# Substitutions in a minibinder against a DUF1934 protein

The target, a DUF1934 domain-containing protein from Negativicutes: MKNVVVTIIGTQKDEQKEESRIELITLGRCYSKNGVNYILYKDSEISGLEGVTTMLKVYDKQVTLVRTGSVEHKQDFRLGEKSRSAYVTPYGTMQMSIVTNSLEITSDSITGIKDLDISYELEMNGQWQSANTLSISIREESKRGY

The starting binder, 63 residues long: MSKEERIKELREAARHIYNLFRYQLNGGKITPERLVKLAEQLLGREFTEEEIEVVEEEWERLQ

Modelled complex:
């Protein structure tokens, strides 16, 4: 298990063509087990969703995002497929669906995964919300305190 | 449940949905009108005009 810096860049474009972007940088861990690459990090304090841990399970042609803690969510990303999930909160459950339009996975000999790039469309409770991108970059944490 | 507790729950649910779009959906932006609708769906009831104003106030605070 390796200590890594996880850089997460997200974009969203809604039906009004309004765009938004966020960049999050956090410490995480990565490891491989049975041919699957795992990336694990705790959601930042700026998320407003304290006590949530995110795990990315990276397969050859699929990524599974799992959130646990104060929310529970498991979302599959498979190229060209609509995948349904439930987003469970203390206040209730929202039904989510995504359609994955692109899925690019770049390997690394040290971290297992170097870059992950996903483009998808989001639907919530049967209603289209946005076109999204998710970019995750992994680098090994330096011994010199960064 | 007291009115104060109901208003607190409403603010927390609204903040949760906002943060879901903003951070968990990786840069999502939500309109105040959509936030009200999703919060109604999440809590399983229609909001009064006062409750709608609470959600809209919370949306403003989160900007």
């Amino acid at each position: 298990m390796k200590n890594v810096v996880v850089t997460i860049i997200g974009t969203q474009k809604d039906e009004q063509k309004e765009e938004s972007r966020i960049e999050l940088i956090t410490l995480g861990r990565c490891y491989s087990k049975n041919g699957v690459n795992y990336i694990l990090y705790k959601d930042s304090e700026i998320s407003g969703l304290e006590g949530v841990t995110t795990m990315l399970k990276v397969y050859d042609k699929q990524v599974t995002l799992v959130r646990t803690g104060s929310v529970e969510h498991k979302q599959d990303f498979r190229l060209g497929e609509k995948s349904r999930s439930a987003y469970v909160t203390p206040y209730g459950t929202m039904q989510m669906s995504i359609v994955t339009n692109s899925l690019e996975i770049t390997s690394d000999s040290i971290t297992g995964i170097k870059d992950l790039d996903i483009s998808y469309e989001l639907e919530m409770n049967g209603q289209w919300q946005s076109a999204n991108t998710l970019s995750i970059s992994i680098r090994e944490e330096s011994k010199r305190g960064y | 449940m007291s009115k104060e507790e109901r208003i607190k729950e409403l603010r927390e649910a609204a903040r949760h949905i906002y943060n879901l779009f903003r951070y968990q959906l990786n840069g999502g932006k939500i309109t105040p009108e959509r936030l009200v609708k999703l919060a109604e769906q999440l809590l399983g009831r229609e909001f009064t005009e006062e409750e709608i104003e609470v959600v809209e106030e919370e949306w403003e605070r989160l900007q």

The site spanned the target's β-strands and neighbouring loops. The binder's first helix lay against target L49, Y87, T89 and Y91, and the loop after it reached I22, R67, L122 and L134. Its second helix met target Y91 to T93, N125 and Q129.

Every structure here, and every gain, loss or tie in binding, was computed rather than measured.

## Round 1: R34Y+L42Q

R34Y+L42Q yielded a binder predicted to grip the target far less firmly than the starting design, which remained the running best. Binder R34 had hydrogen-bonded to target Q129, and L42 had rested on Y91, G92 and T93. A polar glutamine may suit that patch poorly, but the variant could not be placed reliably, so its contacts offered no explanation.

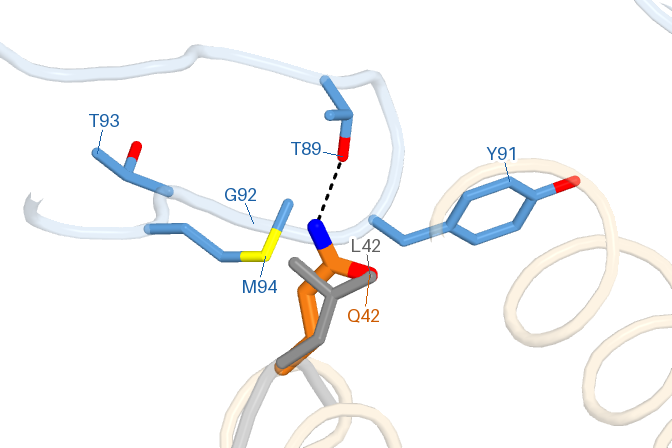
L42Q beside target Y91, G92 and T93, with the old side chain gray, the new one orange and target residues blue. Throughout, dashed lines are the polar contacts of just the one model drawn; the text follows the consensus of the predictions, so the two can differ.

## Round 2: H16Y+N26F

H16Y+N26F likely made the binder tighter in the model, and it became the running best. Binder Y16 kept the histidine's contacts with target L49, T89 and Y91, and exchanged packing on Y87 for V71 and P90. F26 gave up a backbone hydrogen bond to target T11 but lay against I8 and L24 as well as L134. Both rings plausibly covered more nonpolar surface, though their contributions could not be separated.

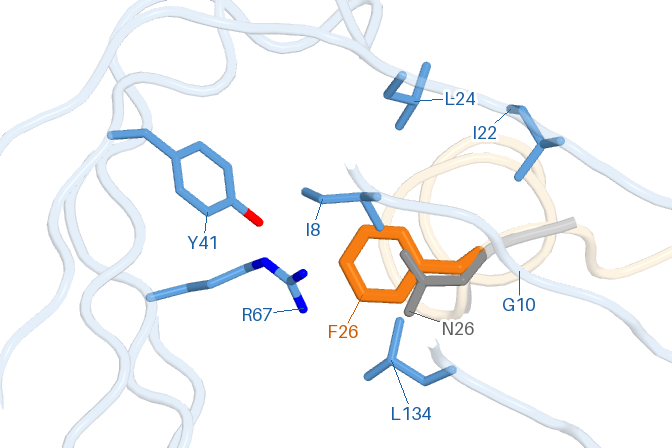
N26F among target I8, L24 and L134.

## Round 3: E12V+L20W+L43V

When introduced into this binder, E12V+L20W+L43V severely impaired predicted binding and was discarded. Binder W20 added a hydrogen bond to target Y87 and contact with M94. Both valines, however, scarcely reached target Y91, against which E12 and L43 had packed. Shortening these side chains may have uncovered that ring, or tryptophan may have been too bulky.

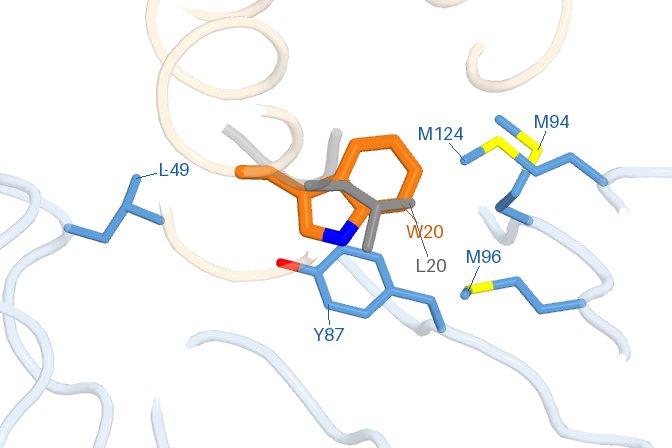
L20W near target Y87, M94 and M124.

## Round 4: Y16F+L43E

Y16F+L43E gave a binder predicted to hold the target less firmly than the running best, and was dropped. Binder F16 touched the same residues as the tyrosine, whereas E43 lost the leucine's contact with target Y91. This suggested that position 43 mattered, although the missing hydroxyl at 16 could also have contributed.

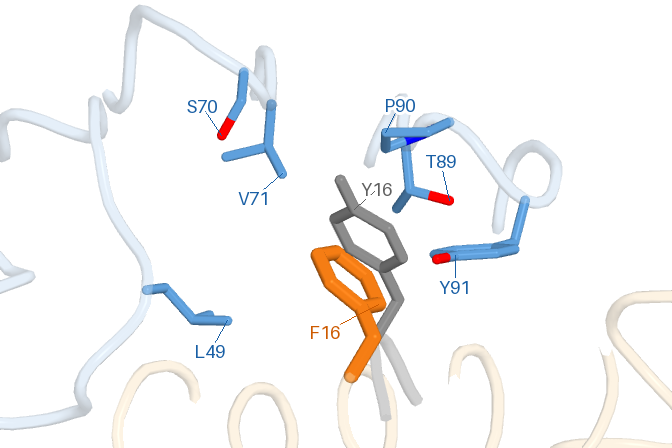
Y16F beside target L49, V71, P90 and Y91.

## Round 5: Y16L+Y23A+G27L

Y16L+Y23A+G27L likely made a far looser binder, by computation, and was set aside. Binder L16 no longer reached target L49, V71 or P90, and A23 lost I22 and I46. L27 touched target G10 and I22 but lacked the glycine's backbone hydrogen bond to S20. The smaller side chains at 16 and 23 probably left surface exposed.

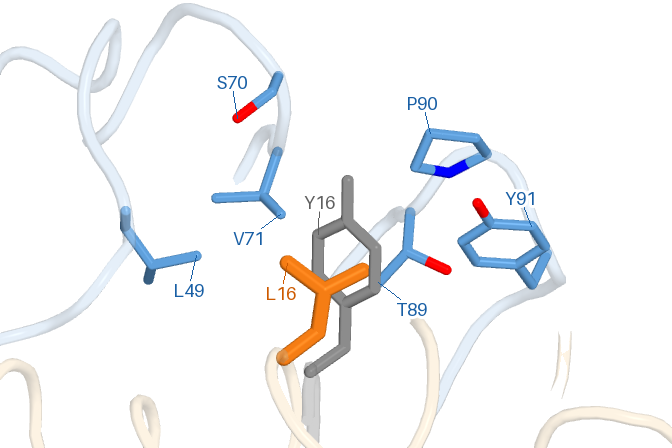
Y16L near target L49, V71, T89 and Y91.

## Round 6: Y16R+F26L

Introducing Y16R+F26L sharply weakened predicted binding, leaving the running best unchanged. Binder R16 retained target T89, P90 and Y91 but lost L49 and V71. L26 met the same partners as phenylalanine, target I8, L24 and L134. Flexible side chains may have covered these nonpolar patches less well than flat rings.

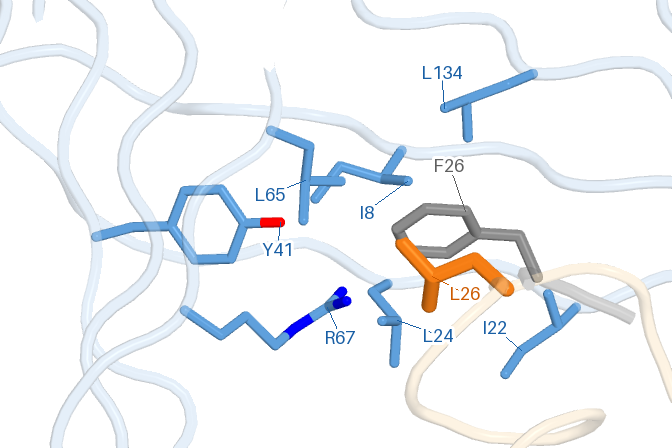
F26L among target I8, L24 and L134.

## Round 7: E12H+L20P+Q41E

E12H+L20P+Q41E produced a binder expected to grip far less firmly than the running best, and was rejected. Binder H12 gained a hydrogen bond to target Y91, and E41 kept one to N125. P20 lost target M124, while nearby binder Q24 lost its hold on Y87. Proline cannot donate a backbone hydrogen bond and may have distorted the first helix.

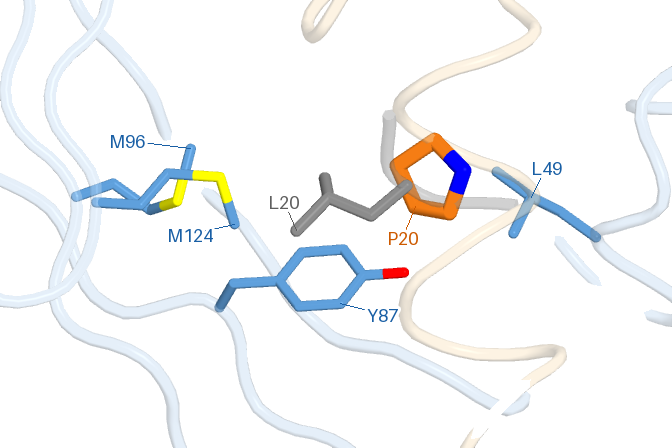
L20P near target Y87 and M124.

## Round 8: Y16D+Q24Y

Y16D+Q24Y made the modelled binder far looser than the running best and went no further. Binder D16 only grazed target Y91, leaving the tyrosine's other partners behind. Y24 lay against target R67 without the glutamine's hydrogen bonds to R67 and Y87. A short, charged aspartate seemed ill suited to a largely nonpolar patch, though either substitution could have been costly.

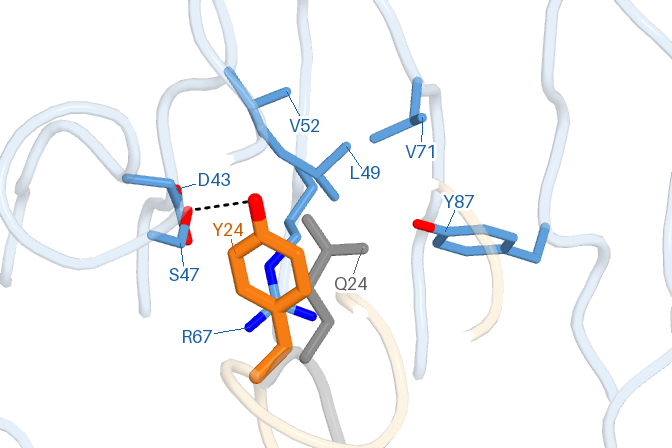
Q24Y near target R67 and Y87.

## Round 9: G27P+Q41L

In this binder, G27P+Q41L greatly impaired computed binding and was not kept. Binder P27 touched target G10 and I22 but, like leucine earlier, lost the backbone bond to S20. L41 traded a hydrogen bond to target N125 for contact with M124. The added packing apparently did not make up for the lost bonds or possible loop strain.

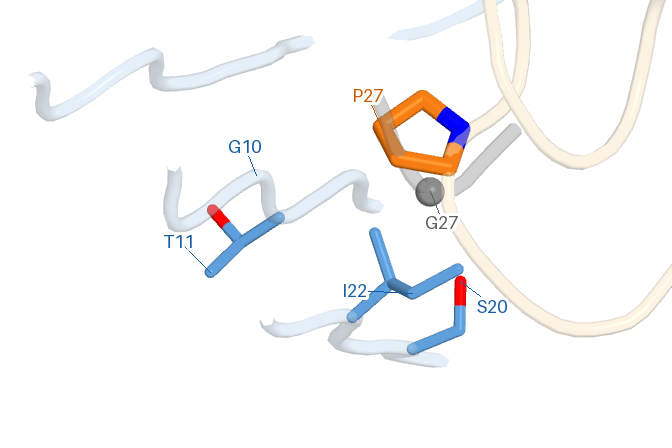
G27P near target G10, S20 and I22.

## Round 10: L20F+Q24P+L25E

L20F+Q24P+L25E yielded a binder predicted to grip more firmly, and it replaced the running best. The binder shifted on the target. Its F20 added target H73 and M96 to Y87 and M124, while P24 left R67 and Y87 for the nonpolar I8, I22 and L24.

Binder E25 left target M96 and L122 to form a salt bridge with R67, a hydrogen bond to Y41 and a backbone bond to Y120. These partners plausibly offset the like charge of nearby target D43. With the whole loop repositioned, no single substitution could take the credit.

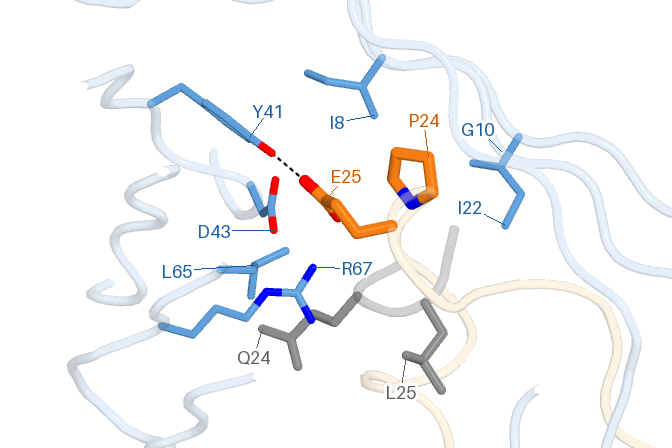
L25E and Q24P near target I8, I22, Y41, D43 and R67.

## Round 11: E25R+R34F+L38Y

E25R+R34F+L38Y likely made a much looser binder in the model and was abandoned. Binder R25 lost the bond to target Y41 and set a positive charge beside R67, turning an attraction into a probable repulsion. F34 touched target Q129 without the former hydrogen bond, and Y38 kept M94 and M124. The charge reversal was the most evident suspect.

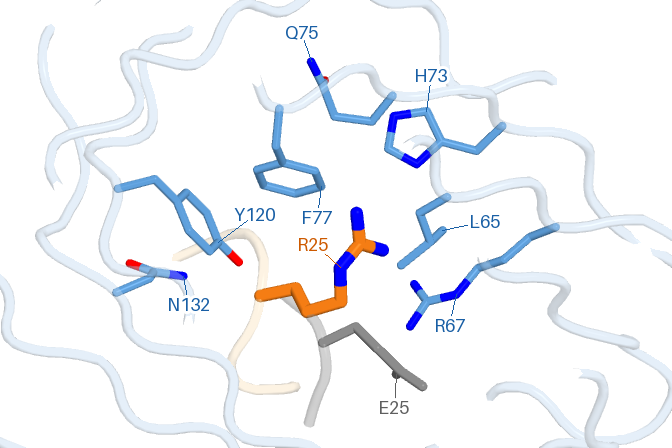
E25R near target L65, R67 and Y120.

## Round 12: E9Y+Y16R+Y23R

When introduced, E9Y+Y16R+Y23R impaired predicted binding, so the running best stood. Binder Y9 still touched target Y91, but R16 lost L49, S70, V71 and P90. R23 formed a salt bridge with target D43 while approaching the like-charged R67. That mixed gain probably could not repay the loss of the ring at 16.

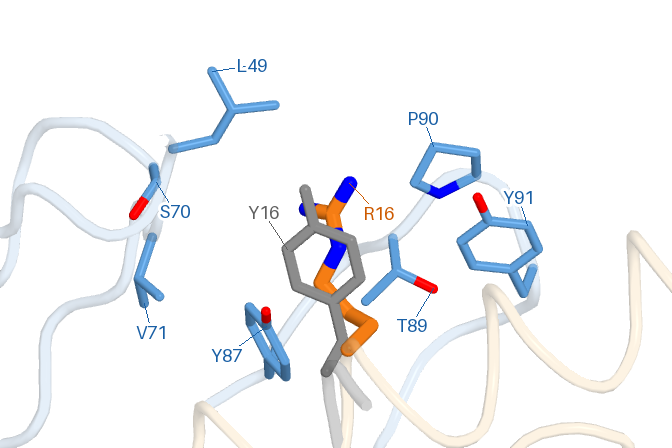
Y16R near target L49, V71, P90 and Y91.

## Round 13: Y23S+R34Q+L42I

Y23S+R34Q+L42I gave a binder predicted to hold on more firmly, and it became the running best. Binder S23 exchanged packing on target D43 and S44 for a hydrogen bond to R67. Q34 lost the bond to target Q129, and I42 kept Y91, G92 and M94 but not T93. Binder I17 and F20 also gained contact with target M94, so closer packing there may have helped.

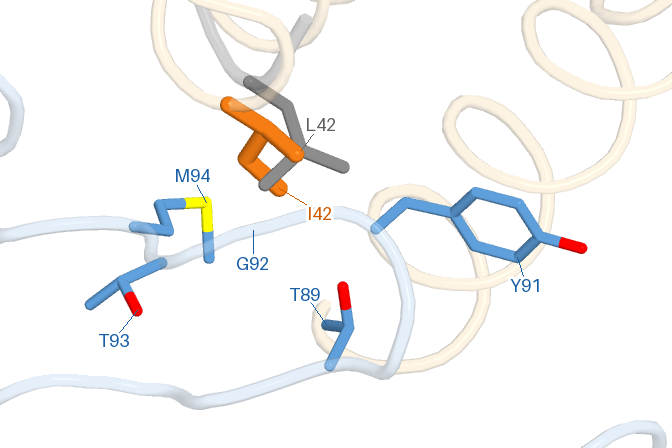
L42I beside target Y91, G92 and M94.

## Round 14: N19A+E60R

N19A+E60R left the modelled binder neither appreciably tighter nor looser, and was not carried forward. Binder A19 kept target L49 and swapped G48 for S47, while position 60 remained off the interface. Binder S23 lost its bond to target R67, suggesting that this bond was dispensable or compensated for.

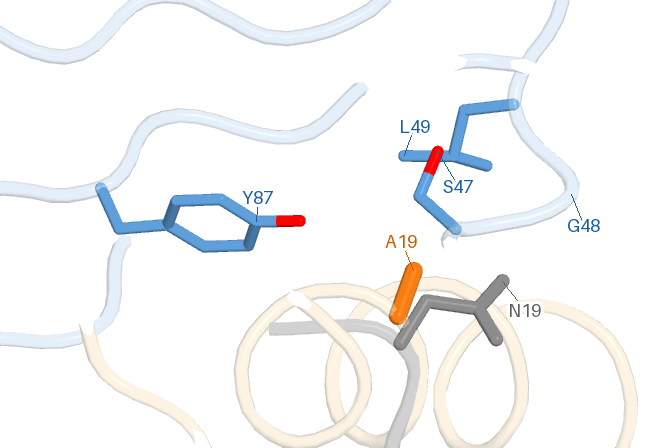
N19A near target S47, G48 and L49.

## Round 15: I17A+R22H+Q34Y

Introducing I17A+R22H+Q34Y had little effect on predicted binding, and the running best stayed. Binder A17 largely withdrew from target M94. H22 gained a hydrogen bond to the backbone of target I46, and Y34 bonded to Q129 and touched M124. The gains and the loss may have cancelled.

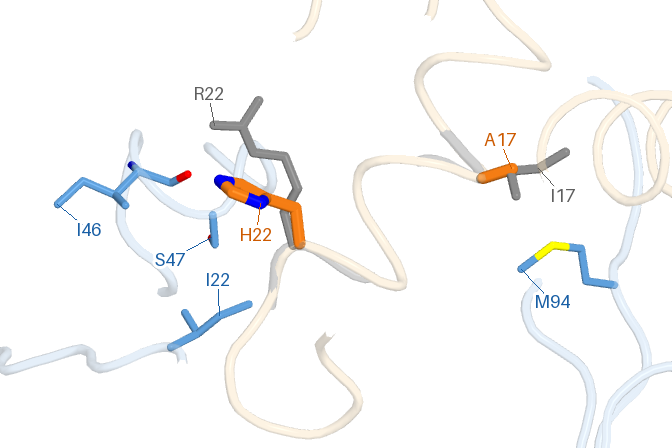
R22H and I17A near target I46, S47 and M94.

## Round 16: N19A+Q41E+E51D

N19A+Q41E+E51D yielded a binder expected to grip about as firmly as the running best, and was not adopted. Binder A19 again lay on target S47 and L49, E41 hydrogen-bonded to N125, and position 51 made no lasting contact. That glutamate was tolerated here suggested it had not been the main problem in round 7.

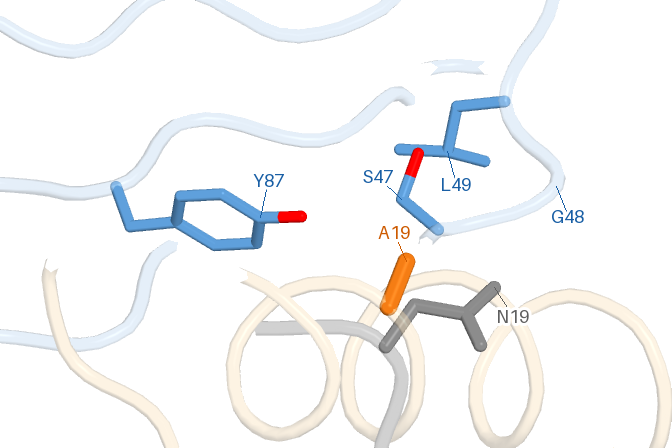
N19A beside target S47, G48 and L49.

## The resulting design

The best design came from round 13 and carried H16Y+L20F+Y23S+Q24P+L25E+N26F+R34Q+L42I. It was predicted to bind far better than the starting design, with a confidently modelled interface.

Its sequence: MSKEERIKELREAARYIYNFFRSPEFGGKITPEQLVKLAEQILGREFTEEEIEVVEEEWERLQ

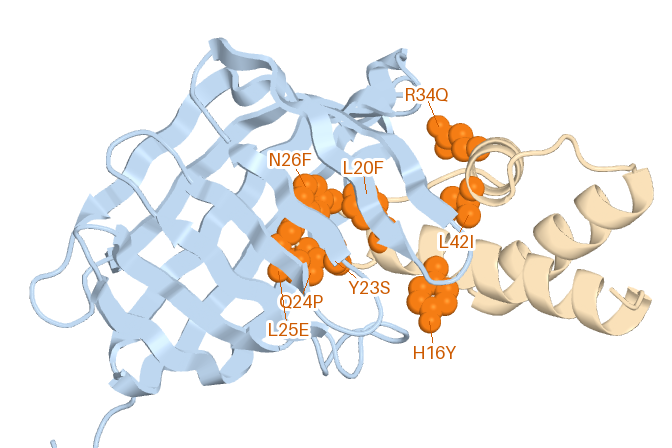
The whole final complex, with the target pale blue, the binder pale orange and side chains that differ from the start as orange spheres.

## What the target wants from a binder

The predictions favored aromatic rings at three binder positions: Y16 against target V71 and T89 to Y91, F20 against H73, Y87, M94 and M96, and F26, after the shift, among L65, F77, M96 and Y120. In the binder's loop, they favored proline at 24 against target I8, I22 and L24, glutamate at 25 paired with R67 and Y41, and a small polar residue at 23. Aliphatic side chains at binder 38, 42 and 43 suited the region around target Y91 and M94. Binder positions 19, 34, 51 and 60 appeared more forgiving.

The predictions disfavored designs that replaced Y16 or G27, put proline at helical position 20, shortened or charged L43, or placed a positive charge beside target R67. Because substitutions always came in groups, each of these preferences remained an inference.